# Nanobody design against a winged helix family transcriptional regulator

The target, a winged helix family transcriptional regulator from Actinomycetes (possibly one domain of it): MIKVQEISIDPSTRRAWRAGEEITLSRKEFDLVHALITRAGDIVTRDELMREVWHTSFWTSSKTIDVHLGWVRRKLGDDSRRPHLITTIRGKGLRFEKSSPAA

The starting nanobody, numbered sequentially rather than by an antibody scheme: QVQLQESGGGLVQAGGSLRLSCAASRSDFRIVLANWYRQPPGMQRELVATIDDSGVTEYADSVKGRFTISRDRARNTVYLQMNSLKPEDTGVYYCNALLFDLAEDDADLYWGQGTQVTVSS

The structures and all effects on binding described here are a prediction model's estimates, and none has been measured.

## The target's S61 and the helix beside it

Round 1 makes T50->Q in CDR2, and the variant ranks higher than the starting design. The threonine rests against the target's K63. Glutamine keeps that contact and adds a hydrogen bond to the target's loop residue S61, probably because its amide reaches farther. Elsewhere, the binder's D106 gains a hydrogen bond to the backbone of target R27, while the binder's E58 loses its salt bridge with K63. This variant becomes the working design.

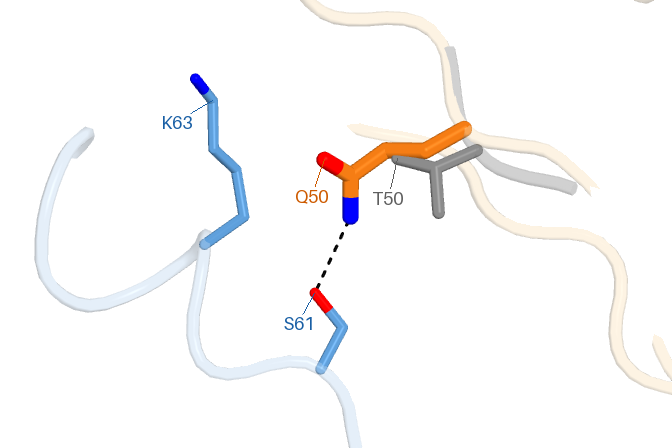
T50->Q beside the target's S61 and K63, with the old side chain in gray, the new one in orange and target residues in blue. The close-ups each come from a single predicted structure, whose polar contacts are dashed; the description keeps to bonds found in a majority of the models.

Round 2 tries L109->I in CDR3, a predicted loss. Both side chains lie against the target's helical W54 and T64, so the contacts do not explain the difference. Isoleucine branches closer to the backbone, which may fit less comfortably in this particular design. Leucine stays.

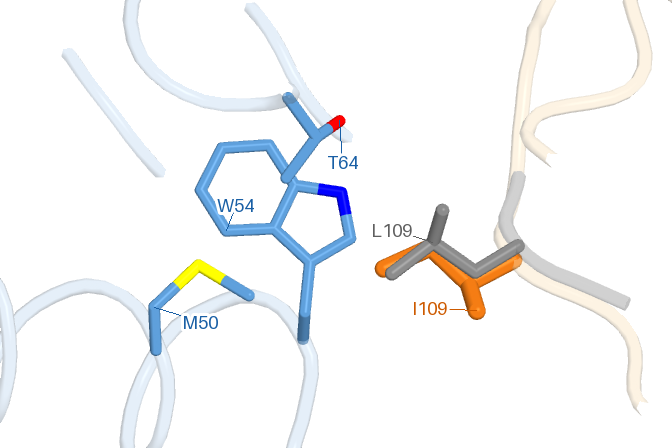
L109->I with the target's M50, W54 and T64.

In round 3, L98->M + D106->Y, both in CDR3, comes out far behind in the prediction. The model cannot place the variant reliably on the target. In the working design, L98 covers the target's V67 and H68, while D106 touches S26 and holds R27 through a salt bridge and a backbone hydrogen bond. Tyrosine removes that charge and methionine makes a nonpolar contact more flexible; either could be responsible.

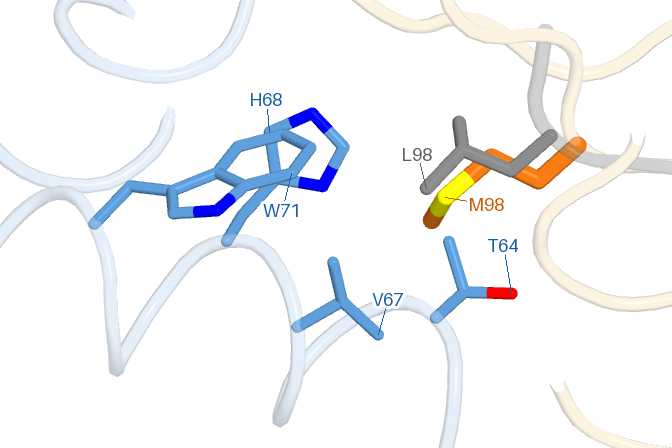
L98->M with the target's T64, V67, H68 and W71.

Round 4 pairs Q50->K in CDR2 with L98->Y in CDR3 and ranks much lower, with no dependable binding arrangement. Lysine puts a positive charge where glutamine meets the target's S61 and the positively charged K63. Tyrosine asks the surface at V67 and H68 to accept a much larger group than leucine. Repulsion and crowding are both plausible.

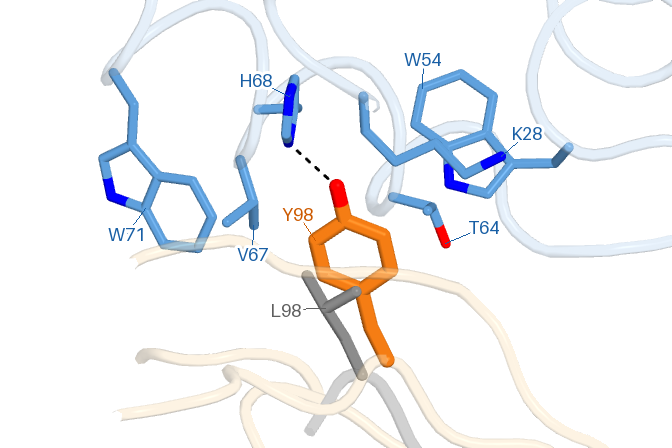
L98->Y with the target's K28, W54, T64, V67, H68 and W71.

Round 5 brings Q50->Y + D52->Q to CDR2, for a large predicted loss. Tyrosine lies against the target's K63 and hydrogen-bonds to it, but gives up the bond to S61. Position 52 only grazes K63 before and after, although it sheds a negative charge near that lysine. The binder's framework R45 also leaves target W59, and its D106 loses the bond to the R27 backbone. The new hydrogen bond apparently cannot offset these changes, and the working design remains that of round 1.

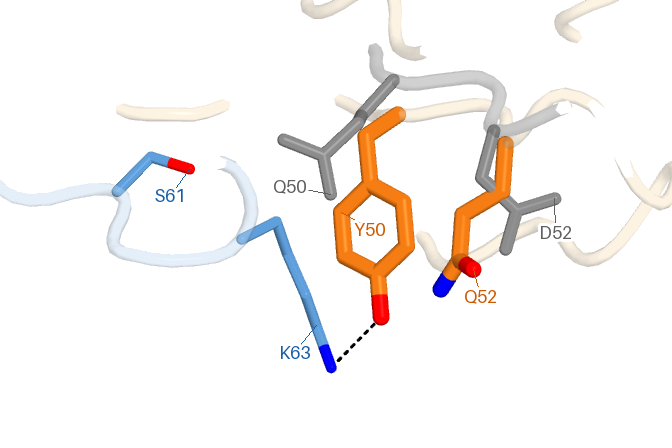
Q50->Y + D52->Q with the target's S61 and K63.

With V32->Y in CDR1, round 6 comes out behind in the prediction. Valine and tyrosine both contact the target's helical W71, and the binder's E58 even recovers its salt bridge with K63. The contacts offer no clear cause, though the larger ring finds no additional partner. Valine is kept.

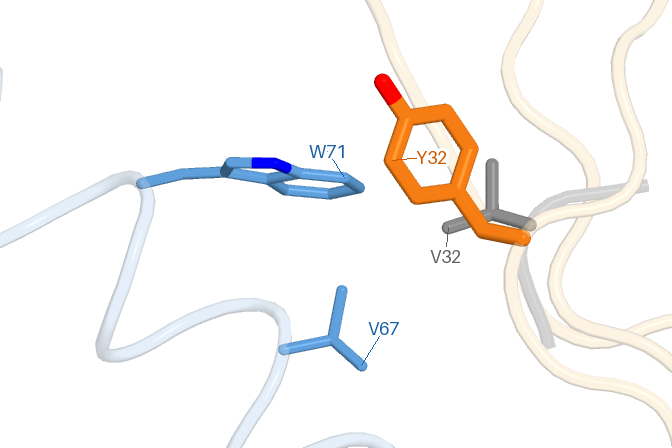
V32->Y with the target's V67 and W71.

Round 7 combines L33->Y in CDR1 with the nearby N35->Q and is predicted to stabilize the complex. Leucine touches the target's K63 and T64; tyrosine extends that coverage to V67 and hydrogen-bonds to the T64 backbone, a good use of a ring with a polar tip. At position 35, asparagine hardly reaches target S61, whereas the longer glutamine forms a hydrogen bond with it as the binder's Q50 loses its own. In the framework, Q44 now meets target F58 and W111 meets target T60. Neither substitution is tested alone, so they share the credit, and both enter the working design.

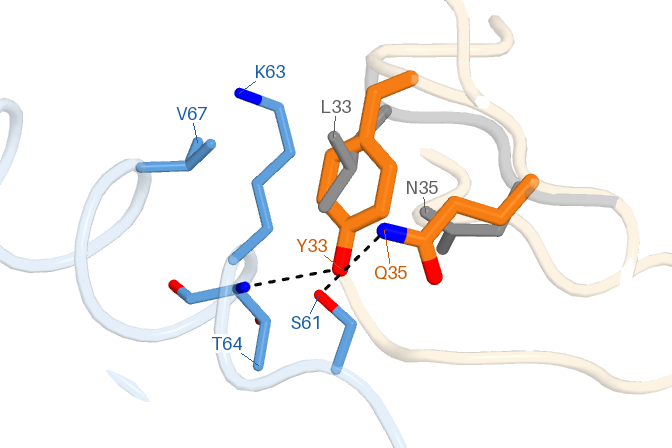
L33->Y + N35->Q with the target's S61, K63, T64 and V67.

## CDR3 and the target's R27, K28 and W54

Round 8 applies E104->D + L109->I in CDR3 and ranks about level with the working design. Neither acid at position 104 has a lasting contact with the target, and isoleucine meets the same W54 and T64 as leucine. The binder's D106 adds a hydrogen bond to target S26 without an evident net benefit. The pair is not adopted.

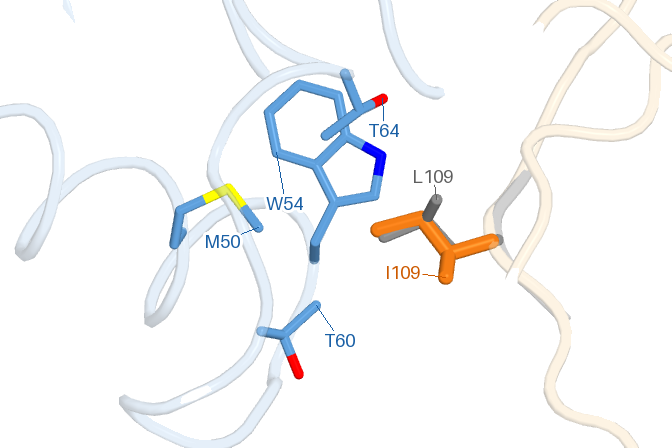
L109->I with the target's M50, W54, T60 and T64.

Round 9 tries F100->L + E104->D + L109->I, all in CDR3, and comes out ahead in the prediction. Position 100 only brushes the target's W71 with either side chain. However, D104 now forms a salt bridge with target R27, and I109 reaches T60 in addition to W54 and T64. The binder's D106 gains a salt bridge with target K28 and a hydrogen bond to its backbone, while the contact between binder Q44 and target F58 disappears.

F100->L is the only difference from round 8, so it accounts for the gain in this background. Since its own contact is marginal, the smaller side chain may act by letting CDR3 settle its acids against the target's basic pair. All three substitutions are carried into the working design.

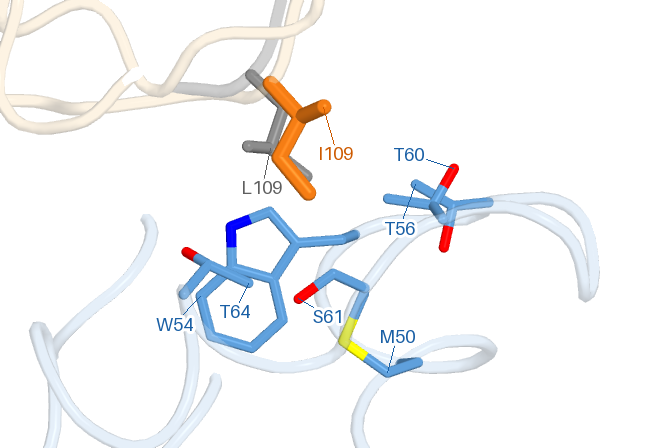
L109->I with the target's M50, W54, T56, T60, S61 and T64.

In round 10, the CDR3 run D105->K + D106->S + A107->R is predicted to be very harmful, and the position of the binder becomes uncertain. D105 only skims the target's S26, but D106 engages both R27 and K28, and A107 sits against W71. Removing two acids and adding two bases likely turns attraction to this positive patch into repulsion. Arginine may also be too large for the alanine's place.

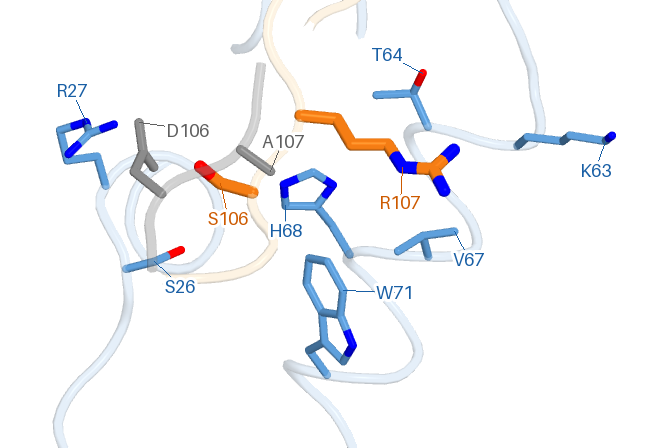
D106->S and A107->R with the target's S26, R27, K63, T64, V67, H68 and W71.

Round 11, Y33->G in CDR1 with L98->F + L100->M in CDR3, ranks far lower and yields no trustworthy model of the complex. Glycine removes the ring that covers the target's K63, T64 and V67, along with its hydrogen bond. Phenylalanine adds bulk where leucine meets V67 and H68, and methionine replaces a residue at the edge of W71. Stripping and crowding the same helix face could both contribute.

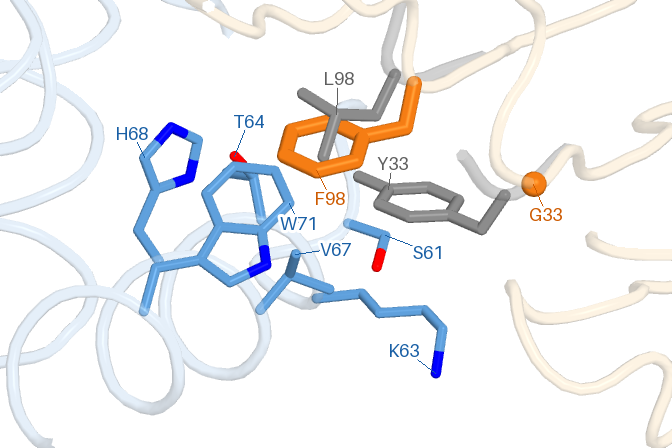
L98->F and Y33->G, with the variant laid onto the earlier design's pose, beside the target's S61, K63, T64, V67, H68 and W71.

Round 12 makes D105->G + A107->H + I109->E in CDR3, another large predicted loss. No docking arrangement is well supported. Glutamate brings a charge to the place where isoleucine lies against the target's W54, T60 and T64, and burying it there would probably be costly. Histidine also enlarges the small residue facing W71, and glycine may loosen the loop, so the cause cannot be narrowed to one change.

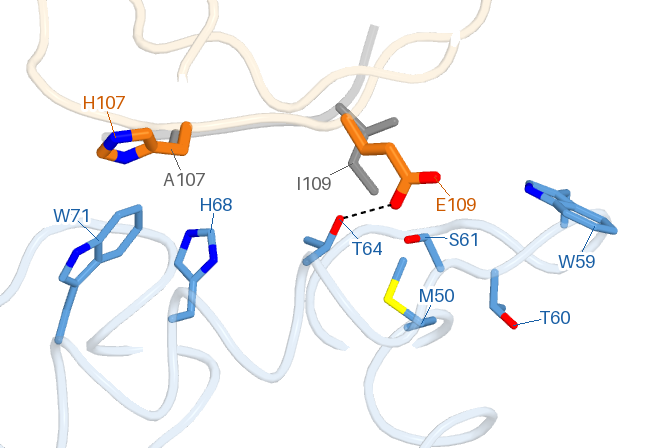
I109->E and A107->H with the target's M50, W59, T60, S61, T64, H68 and W71.

Round 13 tests D105->N alone and is predicted to be harmless, though no gain. Both side chains make only glancing contact with the target's S26. This CDR3 charge therefore seems dispensable, which suggests that its removal alone does not explain rounds 10 and 12. The working design keeps aspartate.

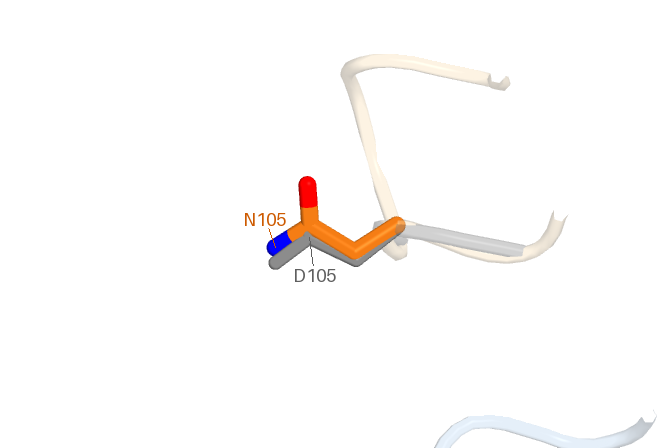
D105->N, with no target residue close enough to be drawn.

For round 14, L100->M + D108->Y in CDR3 is predicted to destabilize the complex greatly. Methionine makes fuller contact with the target's W71 than leucine does. Tyrosine, however, gives up the aspartate's salt bridge and close contact with target K28, and only grazes R27 and K28. The lost charge pair is a likely cause, although methionine could also disturb the loop.

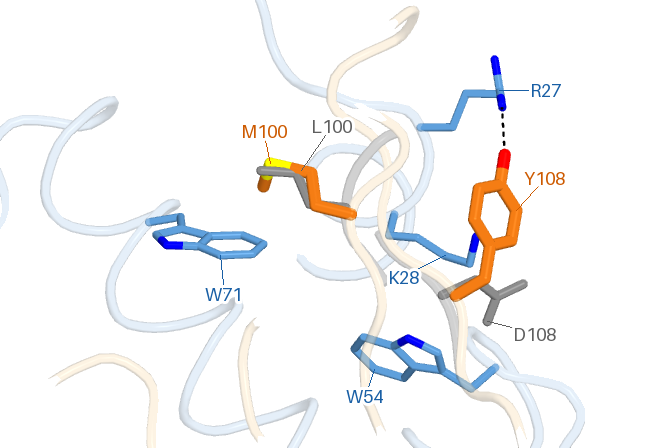
D108->Y + L100->M with the target's R27, K28, W54 and W71.

Round 15 combines L98->M + D105->G + D106->S in CDR3 and falls far behind in the prediction, without a reliable placement on the target. Serine cannot replace the salt bridges from D106 to the target's R27 and K28, and glycine removes a neighboring acid of little apparent importance. As in round 3, losing D106 coincides with methionine replacing the leucine against target V67 and H68, so the two effects remain entangled.

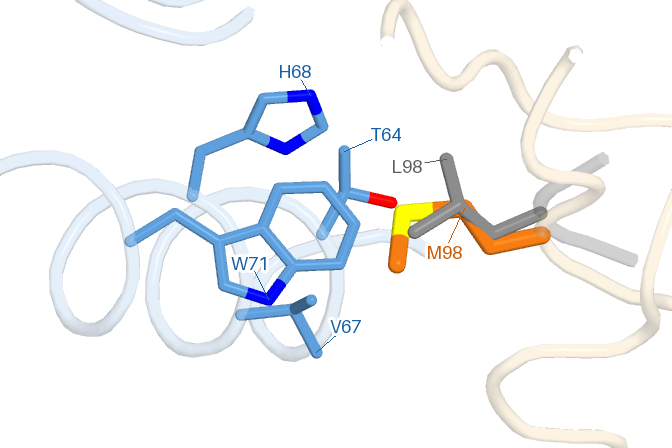
L98->M with the target's T64, V67, H68 and W71.

Round 16 uses L100->M + D108->F in CDR3, and this variant ranks much lower. Methionine again lies against the target's W71. Phenylalanine stays in contact with target K28 but cannot form a salt bridge, and the binder's D106 loses its bridge to that lysine too. Together with round 14, this suggests that an aromatic ring is a poor substitute for the charge, with the caveat that both variants carry M100.

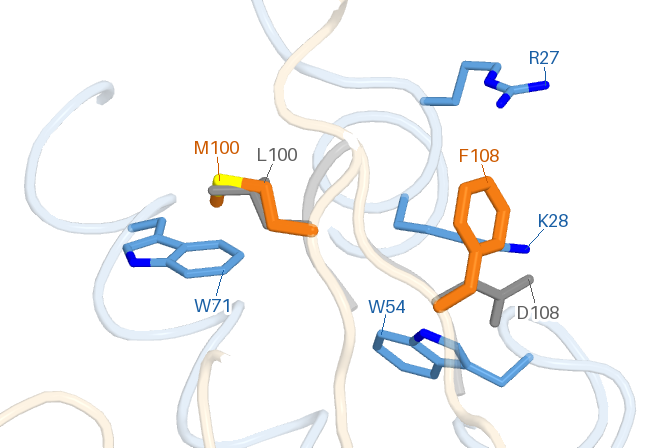
D108->F + L100->M with the target's R27, K28, W54 and W71.

## The surfaces around the target's W54 and W71

In round 17, Y33->G in CDR1 plus D105->E + I109->W in CDR3 is predicted to be strongly harmful. The model is unsure where the binder sits. Glycine again removes the tyrosine's contacts with the target's K63, T64 and V67, while tryptophan may overfill the space by W54, T60 and T64. Glutamate preserves the charge at a peripheral position and seems the least likely cause.

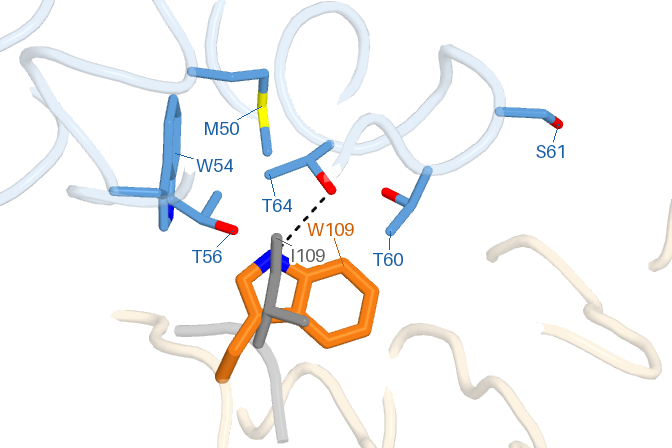
I109->W with the target's M50, W54, T56, T60, S61 and T64.

Round 18 makes V32->I in CDR1 + I109->L in CDR3 and leaves the ranking essentially unchanged. Isoleucine keeps the valine's contact with the target's W71. Leucine retains target W54 and T64 but loses T60, and the binder's D106 picks up contact with target S26. Both positions seem to tolerate similar aliphatic residues, unless opposing effects cancel. The working design stays as it is.

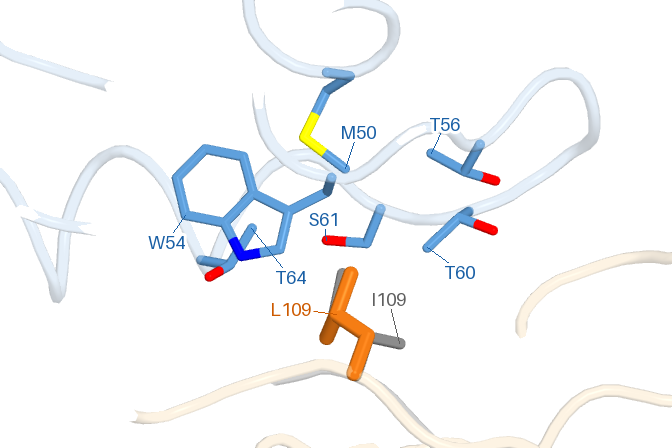
I109->L with the target's M50, W54, T56, T60, S61 and T64.

Round 19 tries A107->I + D108->Q in CDR3, a large predicted loss that leaves the binding arrangement unresolved. Isoleucine adds branched bulk where alanine meets the target's W71, and glutamine removes the charge paired with target K28. Either change could displace this part of the loop, and neither is kept.

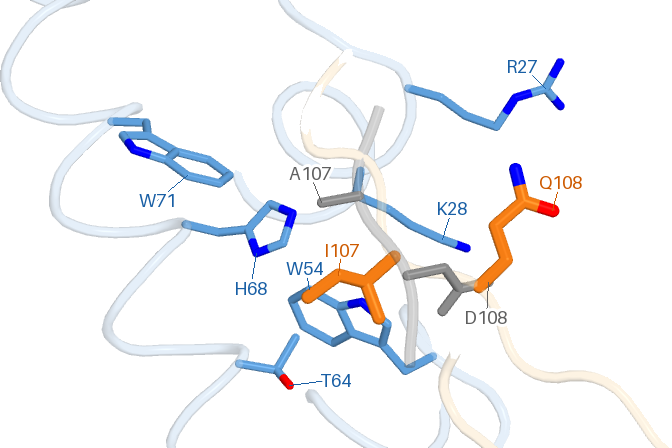
A107->I + D108->Q with the target's R27, K28, W54, T64, H68 and W71.

## The interface as a whole

The best design comes from round 9 and carries L33->Y + N35->Q + T50->Q + F100->L + E104->D + L109->I. It ranks far higher than the starting nanobody, and its interface is predicted with confidence.

Its sequence: QVQLQESGGGLVQAGGSLRLSCAASRSDFRIVYAQWYRQPPGMQRELVAQIDDSGVTEYADSVKGRFTISRDRARNTVYLQMNSLKPEDTGVYYCNALLLDLADDDADIYWGQGTQVTVSS

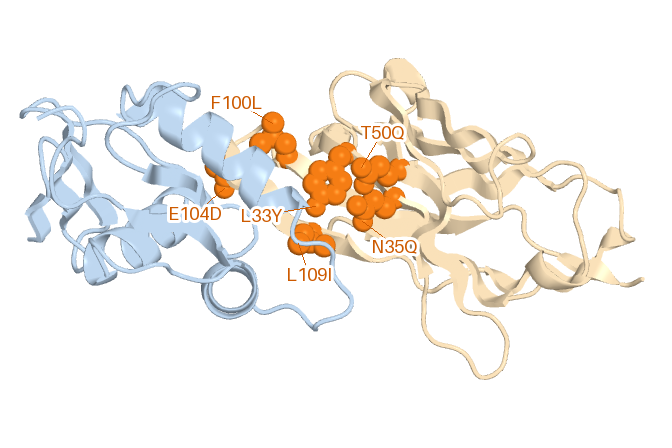
The whole final complex, with the target in pale blue, the binder in pale orange and side chains that differ from the start as orange spheres.

The predictions favor acidic side chains opposite the target's R27 and K28. The binder's D104 pairs with R27, D108 with K28, and D106 with both, while D105 can be neutral. Every variant that replaces D106 or D108 ranks far lower, although each carries other substitutions as well.

Against the target's helices, the predictions favor nonpolar groups of modest size: valine or isoleucine at binder position 32 and alanine at 107 against W71, leucine at 98 against V67 and H68, and isoleucine or leucine at 109 against W54 and T64. Leucine at 100 does better than phenylalanine in the one direct comparison, despite hardly touching the target. Position 33 is where a larger residue fits, with tyrosine spanning target K63, T64 and V67 and bonding to the backbone.

Around the target's S61 and K63, the favored residues are glutamines, with binder Q35 supplying a hydrogen bond to S61 and Q50 resting against K63. Framework R45 and W111 complete the interface at the target's W59 and T60.

The predictions argue against tyrosine at binder position 32. On the less direct evidence of combined substitutions, they also disfavor glycine at 33, lysine or tyrosine at 50, methionine or aromatic residues at 98, bulk at 107, glutamate or tryptophan at 109, and positive charge in the CDR3 stretch that faces the target's R27 and K28.